# Side-chain swaps in a minibinder against thioredoxin

The target was thioredoxin from *Candidatus* Hepatoplasma crinochetorum.

Target sequence: MVNEFDENKLKKIIGEKKIIIIDFFATWCGPCQMFGPVFEKFSTEYEKKEIIFAKVDVDKYTDFSADQGVTSIPTIVAYKDGKEFLRFTGFRSLENLKKDFKTLL

Starting binder: GKRIRTVKVSKASPNRVVLDGKKYRYYLVNGREVDGKEVWDAYLIDENGNRTPVIVIVEDEEDSSNLTIIQ

This is the structural model for those sequences.
């Protein structure tokens, strides 16, 4: 499932050993609206792994989003041990999303 | 009529721009390449949350980006 954490919780989780994958979005953004369900379905396929899936509304968490270098949406950023290891912008089909992460999860 | 403005933004403070003395946030959507340039749909978001649709052409430099904003 995809979680919506506040900024302080996000900063804490990013520093942990588990992988966290974040969808940065806005409610008015058409491609973001299309991607949300794809990201939710992707998260259910990794339910048994120690992977945290989150989404961040850039209008609610403007400073956090900017600190992560997010200027375009939707943007996916994945972190492990406080380090970003994957980033992409724009809609991805479930199949392409799986391909992007195939060797990294 | 359309308004066209060019502004340089620091990569150290992304998502922020000052146009005609007013501060805006912006988010780039639906990026594409046109004649070797990055072209984006975007919204300028003022301090009250009002969104204005624009087209943004992005030209990256080492420490900054040049934005051409078409409103």

Nothing here was measured: every structure and every effect on binding is a computed prediction.

## 1. Arg25 to Lys

The first mutant swapped Arg25, on the binder's third strand, for Lys. The arginine formed a salt bridge with target Asp59 and rested against target Thr62. Introducing Lys decreased predicted affinity, so the starting design remained the reference, the best design so far.

Lysine kept the Thr62 contact but lost the bridge. Positive charge alone was apparently insufficient without arginine's reach and broad guanidinium group.

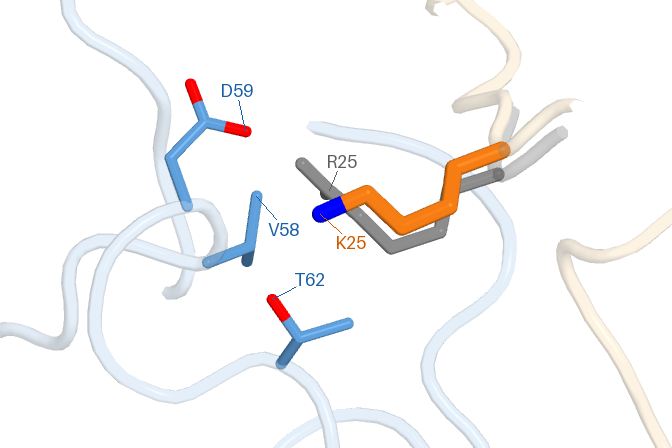
Arg25 to Lys beside target Val58, Asp59 and Thr62, with the old side chain gray, the new one orange and target residues blue. Each close-up shows one of several predicted models, with close polar atoms joined by dashes; only those that persist from model to model count as bonds in the text.

## 2. Arg16 to Gln

Binder Arg16, on the second strand, made a salt bridge with target Asp63. The Gln mutant was predicted to roughly match the reference, which was retained.

Glutamine made no lasting target contact, suggesting that this bridge contributed little. Exposed charge pairs often gain little over their interactions with water.

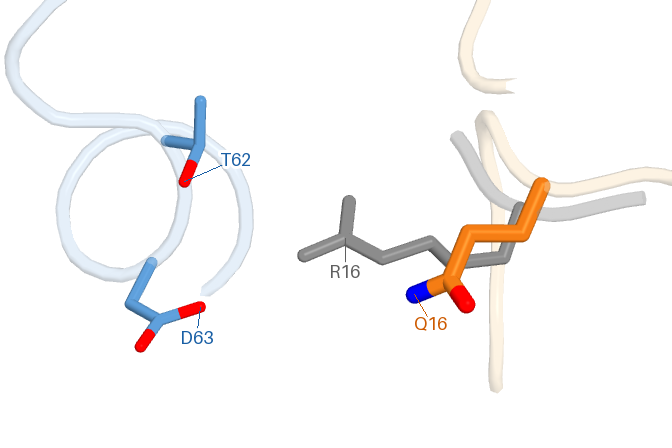
Arg16 to Gln with target Thr62 and Asp63.

## 3. Val17 to Leu, Val34 to Ile, Glu62 to Lys

Binder Val17 and Val34 lay on strands and Glu62 in a loop, none in steady contact with the target. Compared with the reference, the combined swaps produced tighter predicted binding, and this mutant became the new reference.

The replacements also lacked steady contacts. Internal packing or overall charge may have helped, but no single swap could be credited.

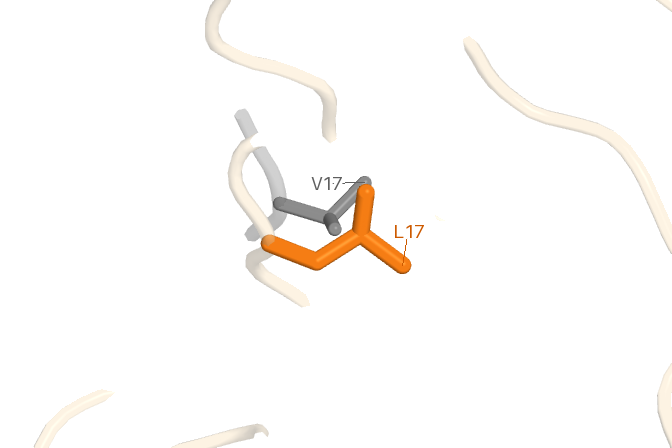
Val17 to Leu, with no target residue near enough to draw.

## 4. Arg25 to Phe, Tyr26 to Gln, Leu28 to Val

These swaps shared the binder's third strand. Arg25 paired with target Asp59, and Tyr26 grazed target Thr71. Leu28 lay against target Ser72 and made backbone hydrogen bonds with target Thr71 and Ile73. Modelling suggested poorer binding, and the mutant was dropped.

Gln26 and Val28 preserved their predecessors' contacts, but Phe25 could not form the salt bridge. Binder Tyr27 lost its packing with target Trp28 and its hydrogen bond to target Val58, while binder Val29 left target Pro31. These losses probably outweighed the gains, including a bridge from binder Arg16 to target Asp67.

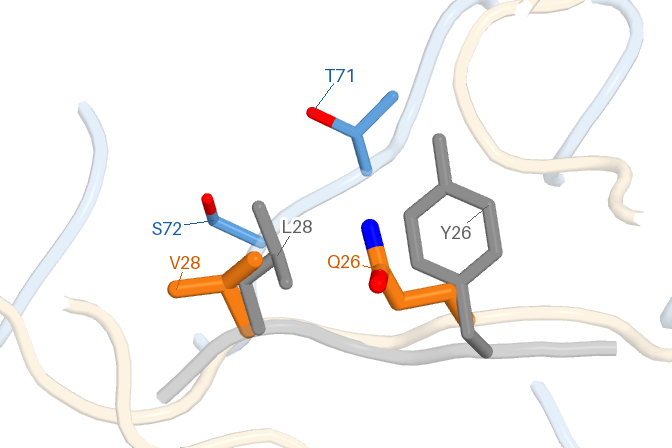
Leu28 to Val and Tyr26 to Gln with target Thr71 and Ser72.

## 5. Pro14 to Val, Tyr26 to Asp, Tyr27 to Arg

Binder Pro14, in a loop, brushed target Ala66 and Thr71, and Tyr26 also skimmed Thr71. Tyr27 packed against target Trp28, Val58 and Ile73 and hydrogen-bonded to the Val58 backbone. Introducing the swaps sharply decreased predicted affinity, and the reference stood.

No reliable bound arrangement emerged. Putting a charge into the hydrophobic site around binder position 27 was a plausible cause, although the swaps were not separated.

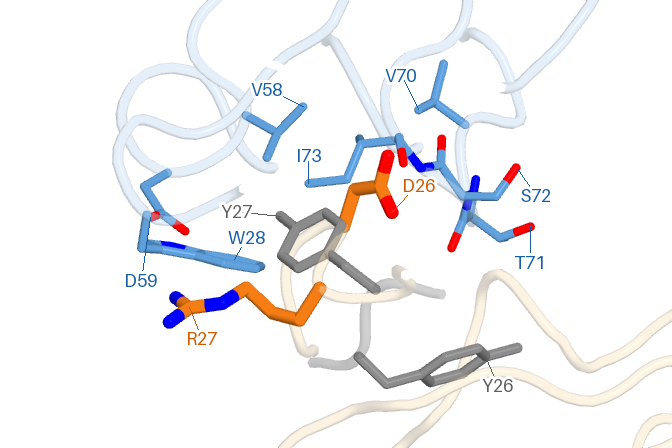
Tyr27 to Arg and Tyr26 to Asp, laid onto the earlier design's pose, with target Trp28, Val58, Asp59 and Val70 through Ile73.

## 6. Ser13 to Arg

Binder Ser13 sat in a loop without a stable target contact. The Arg mutant was expected to bind about as well as the reference and was not kept.

Arginine found no partner either, so it probably faced solvent. Neighboring Pro14 settled against target Thr71, to no evident benefit.

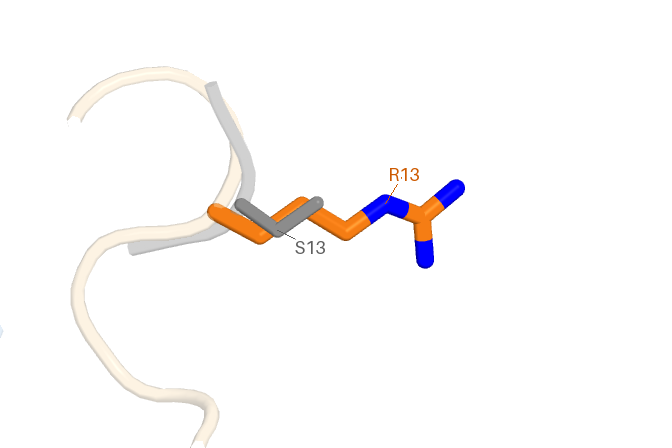
Ser13 to Arg, with no target residue within drawing range.

## 7. Pro14 to Ile, Tyr27 to Trp, Tyr43 to Glu

Binder Pro14 lightly touched the target, Tyr27 occupied the hydrophobic site, and Tyr43, on the fifth strand, leaned on target Trp28. Against the reference, this mutant gave looser predicted binding and was set aside.

Ile14 met target Ala66, and Trp27 spread onto target Thr62, Ser65, Val70 and Thr71 but lacked tyrosine's hydrogen bond. Glu43 only grazed target Trp28, binder Arg51 lost that ring, and binder Arg25 lost its salt bridge. Wider contact apparently did not compensate for disturbing these interactions.

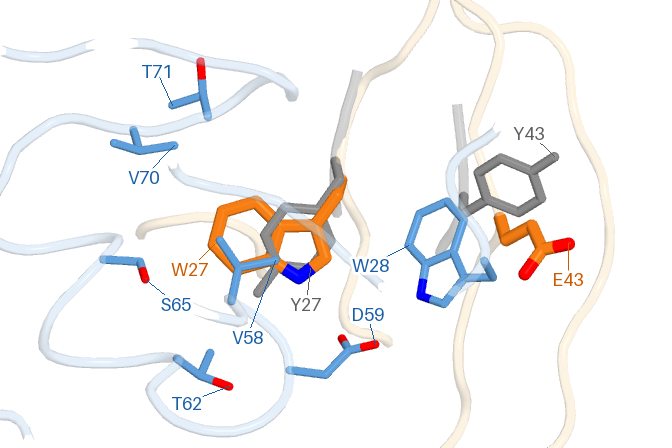
Tyr27 to Trp and Tyr43 to Glu with target residues including Trp28, Val58, Asp59 and Thr62.

## 8. Ser13 to Lys, Tyr27 to Phe, Arg32 to Lys

Of these binder residues, only Tyr27 steadily engaged the target, through its ring and hydroxyl; Arg32 lay on the fourth strand. The calculation suggested poorer binding, leaving the reference in place.

Neither lysine gained a contact. Phe27 stayed in the hydrophobic site and also touched target Thr62 and Thr71, but could not hydrogen-bond to target Val58. The missing hydroxyl was a suspect, though this mutant did not isolate it.

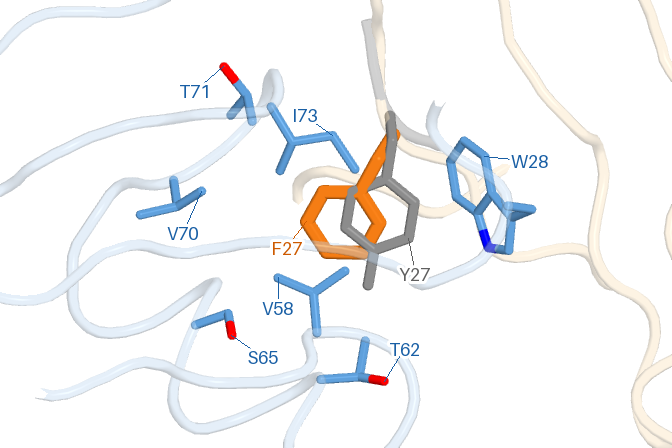
Tyr27 to Phe with target residues including Trp28, Val58 and Ile73.

## 9. Arg51 to Asp

Arg51, on the binder's sixth strand, lay against target Trp28. Introducing Asp greatly decreased predicted affinity, and the swap was discarded.

The complex could no longer be modelled with confidence. Arginine can lay its flat, positive end on an aromatic ring, whereas short, negative aspartate probably suited neither Trp28 nor nearby target Asp59.

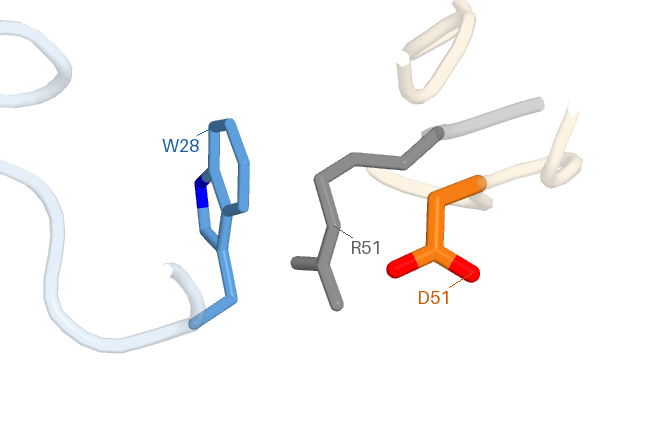
Arg51 to Asp with target Trp28.

## 10. Pro14 to Ile, Leu28 to Tyr, Val29 to Tyr

Binder Pro14 skimmed the target, Leu28 paired with the target backbone, and Val29, next along the strand, packed against target Pro31. The mutant was predicted to fall far short of the reference and was not adopted.

Ile14 reached target Ala66 and Gly69, and Tyr28 kept the backbone pairing, but Tyr29 lost Pro31. Binder Tyr27 gave up target Trp28 and its hydrogen bond, and binder Trp40 left target Ser72. The bulky rings may have pushed the strand out of position.

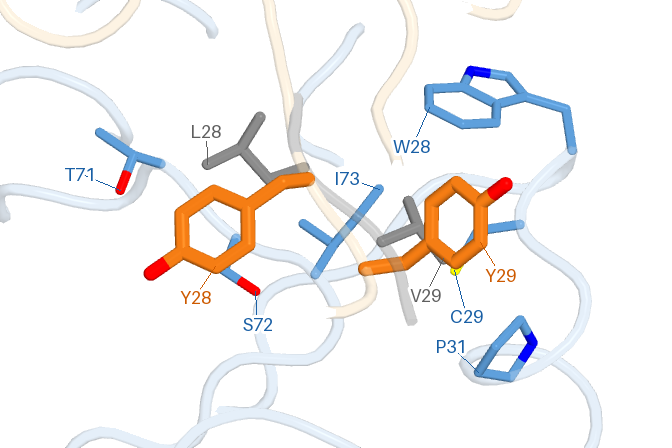
Leu28 to Tyr and Val29 to Tyr with target Trp28, Cys29, Pro31, Thr71, Ser72 and Ile73.

## 11. Ser65 to Val

Binder Ser65, on the seventh strand, had no persistent target contact. Compared with the reference, Val produced tighter predicted binding and was carried forward.

The contacts did not explain this: valine gained none, and binder Tyr27 even lost its hydrogen bond. Valine favors strands, so it may have steadied the fold.

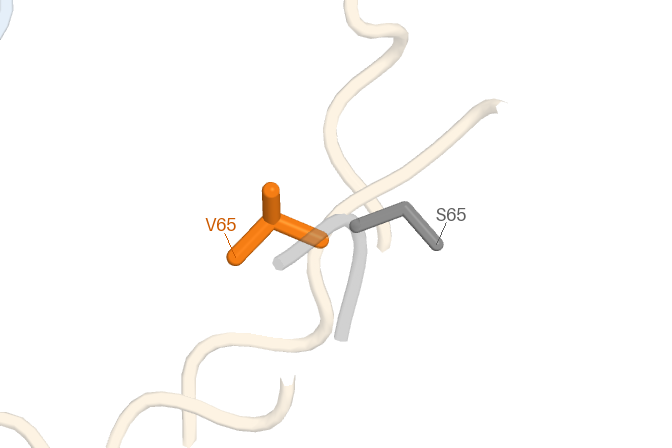
Ser65 to Val, with no target residue close enough to show.

## 12. Pro53 to Lys

Binder Pro53, on the sixth strand, also lacked a steady target contact. Modelling Lys suggested better binding, and this mutant became the reference.

Lysine did not engage the target, but binder Tyr27 regained its hydrogen bond to target Val58. Replacing proline restores a backbone NH, which may have regularized the strand carrying Arg51.

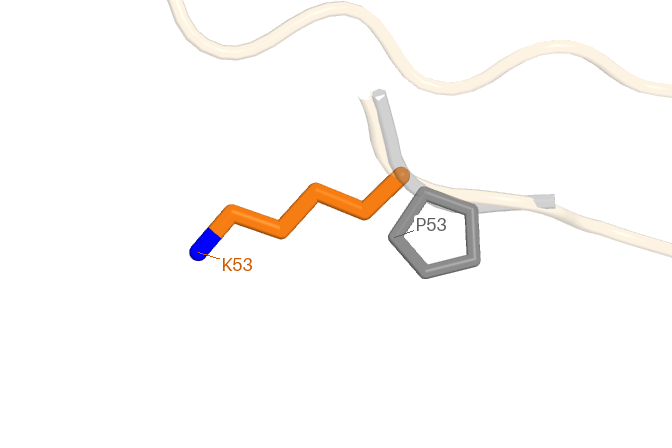
Pro53 to Lys, with no target residue near enough to appear.

## 13. Arg51 to Tyr

This swap returned to the binder arginine resting on target Trp28. Introducing Tyr decreased predicted affinity, so Arg51 stayed.

Tyrosine kept that packing and added hydrogen bonds to target Trp28 and Asp59. Since Asp had also fared poorly here, positive charge may have mattered more than extra bonds.

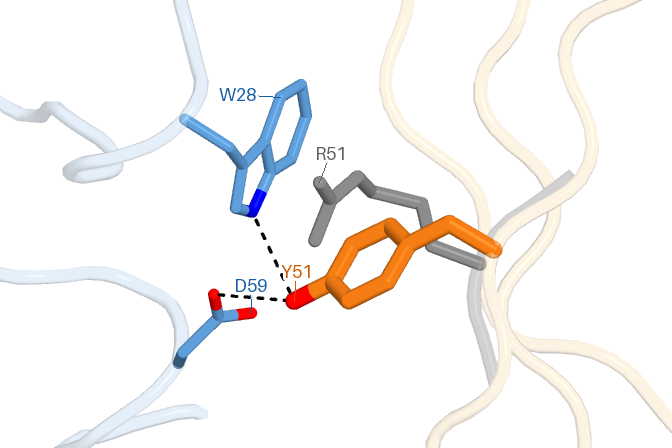
Arg51 to Tyr with target Trp28 and Asp59.

## 14. Leu28 to Ile

Binder Leu28 rested on target Ser72, its backbone bonded to target Thr71 and Ile73. The Ile mutant was predicted to underperform the reference and was dropped.

The contacts were unchanged and offered no explanation. Branching nearer the backbone, as in the earlier Val28, may have fitted less comfortably.

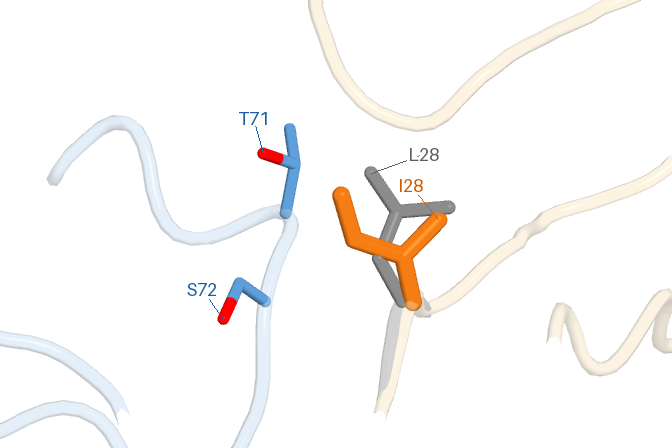
Leu28 to Ile with target Thr71 and Ser72.

## 15. Tyr27 to Phe

Here the swap came alone, removing the binder hydroxyl that bonded to target Val58. Relative to the reference, it produced looser predicted binding and was not kept.

Phenylalanine retained the hydrophobic contacts, and new ones elsewhere, including a hydrogen bond from binder Asn15 to the target Val70 backbone, did not compensate. The hydroxyl therefore seemed useful, although mutant 11 had improved without a steady bond from it.

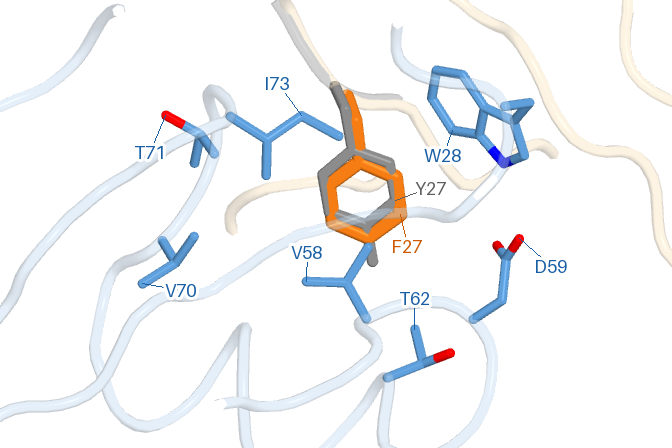
Tyr27 to Phe with target residues including Trp28, Val58 and Ile73.

## 16. Arg25 to Leu, Leu28 to Met, Arg51 to Thr

These binder residues had engaged target Asp59, the Thr71 to Ile73 stretch and Trp28, respectively. Modelling suggested much poorer binding, and the reference was unchanged.

No dependable complex was predicted. Losing both arginines was a likely cause, given their single swaps, though Met28 may have contributed.

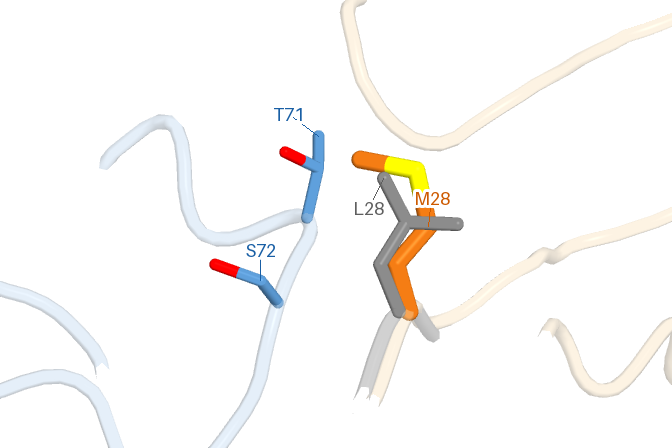
Leu28 to Met with target Thr71 and Ser72.

## What this target wants from a binder

The best design was mutant 12, carrying Val17 to Leu, Val34 to Ile, Pro53 to Lys, Glu62 to Lys and Ser65 to Val. It was predicted to bind far better than the start, with a confidently modelled interface.

Final binder: GKRIRTVKVSKASPNRLVLDGKKYRYYLVNGREIDGKEVWDAYLIDENGNRTKVIVIVEDEKDSVNLTIIQ

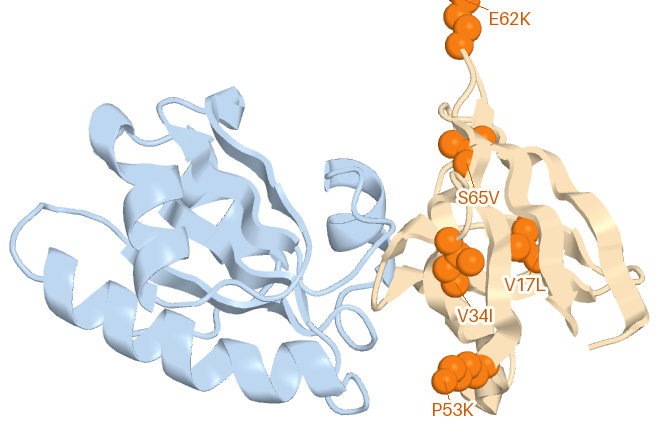
The final complex, with the target pale blue, the binder pale orange and side chains that differ from the start as orange spheres.

The predictions favored a binder strand paired with the backbone of target Thr71 and Ile73. Along it, they preferred Arg25 for bridging to target Asp59, Tyr27 for its hydroxyl and its fit among target Trp28, Val58 and Ile73, and Leu28 against target Ser72. Compact Val29 covered target Pro31, while Arg51 and Tyr43 met target Trp28; Val29 and Tyr43 were never swapped alone. Binder Asn15 and Trp40 added untested contacts, and the Arg16 bridge appeared dispensable.

The predictions disfavored replacing binder Arg25, Tyr27 or Leu28 even with close relatives, removing the positive charge at 51, and combinations that put charge at 27 or bulky rings at 28 and 29. They favored preserving this contact face and refining the scaffold behind it, where every retained swap lay.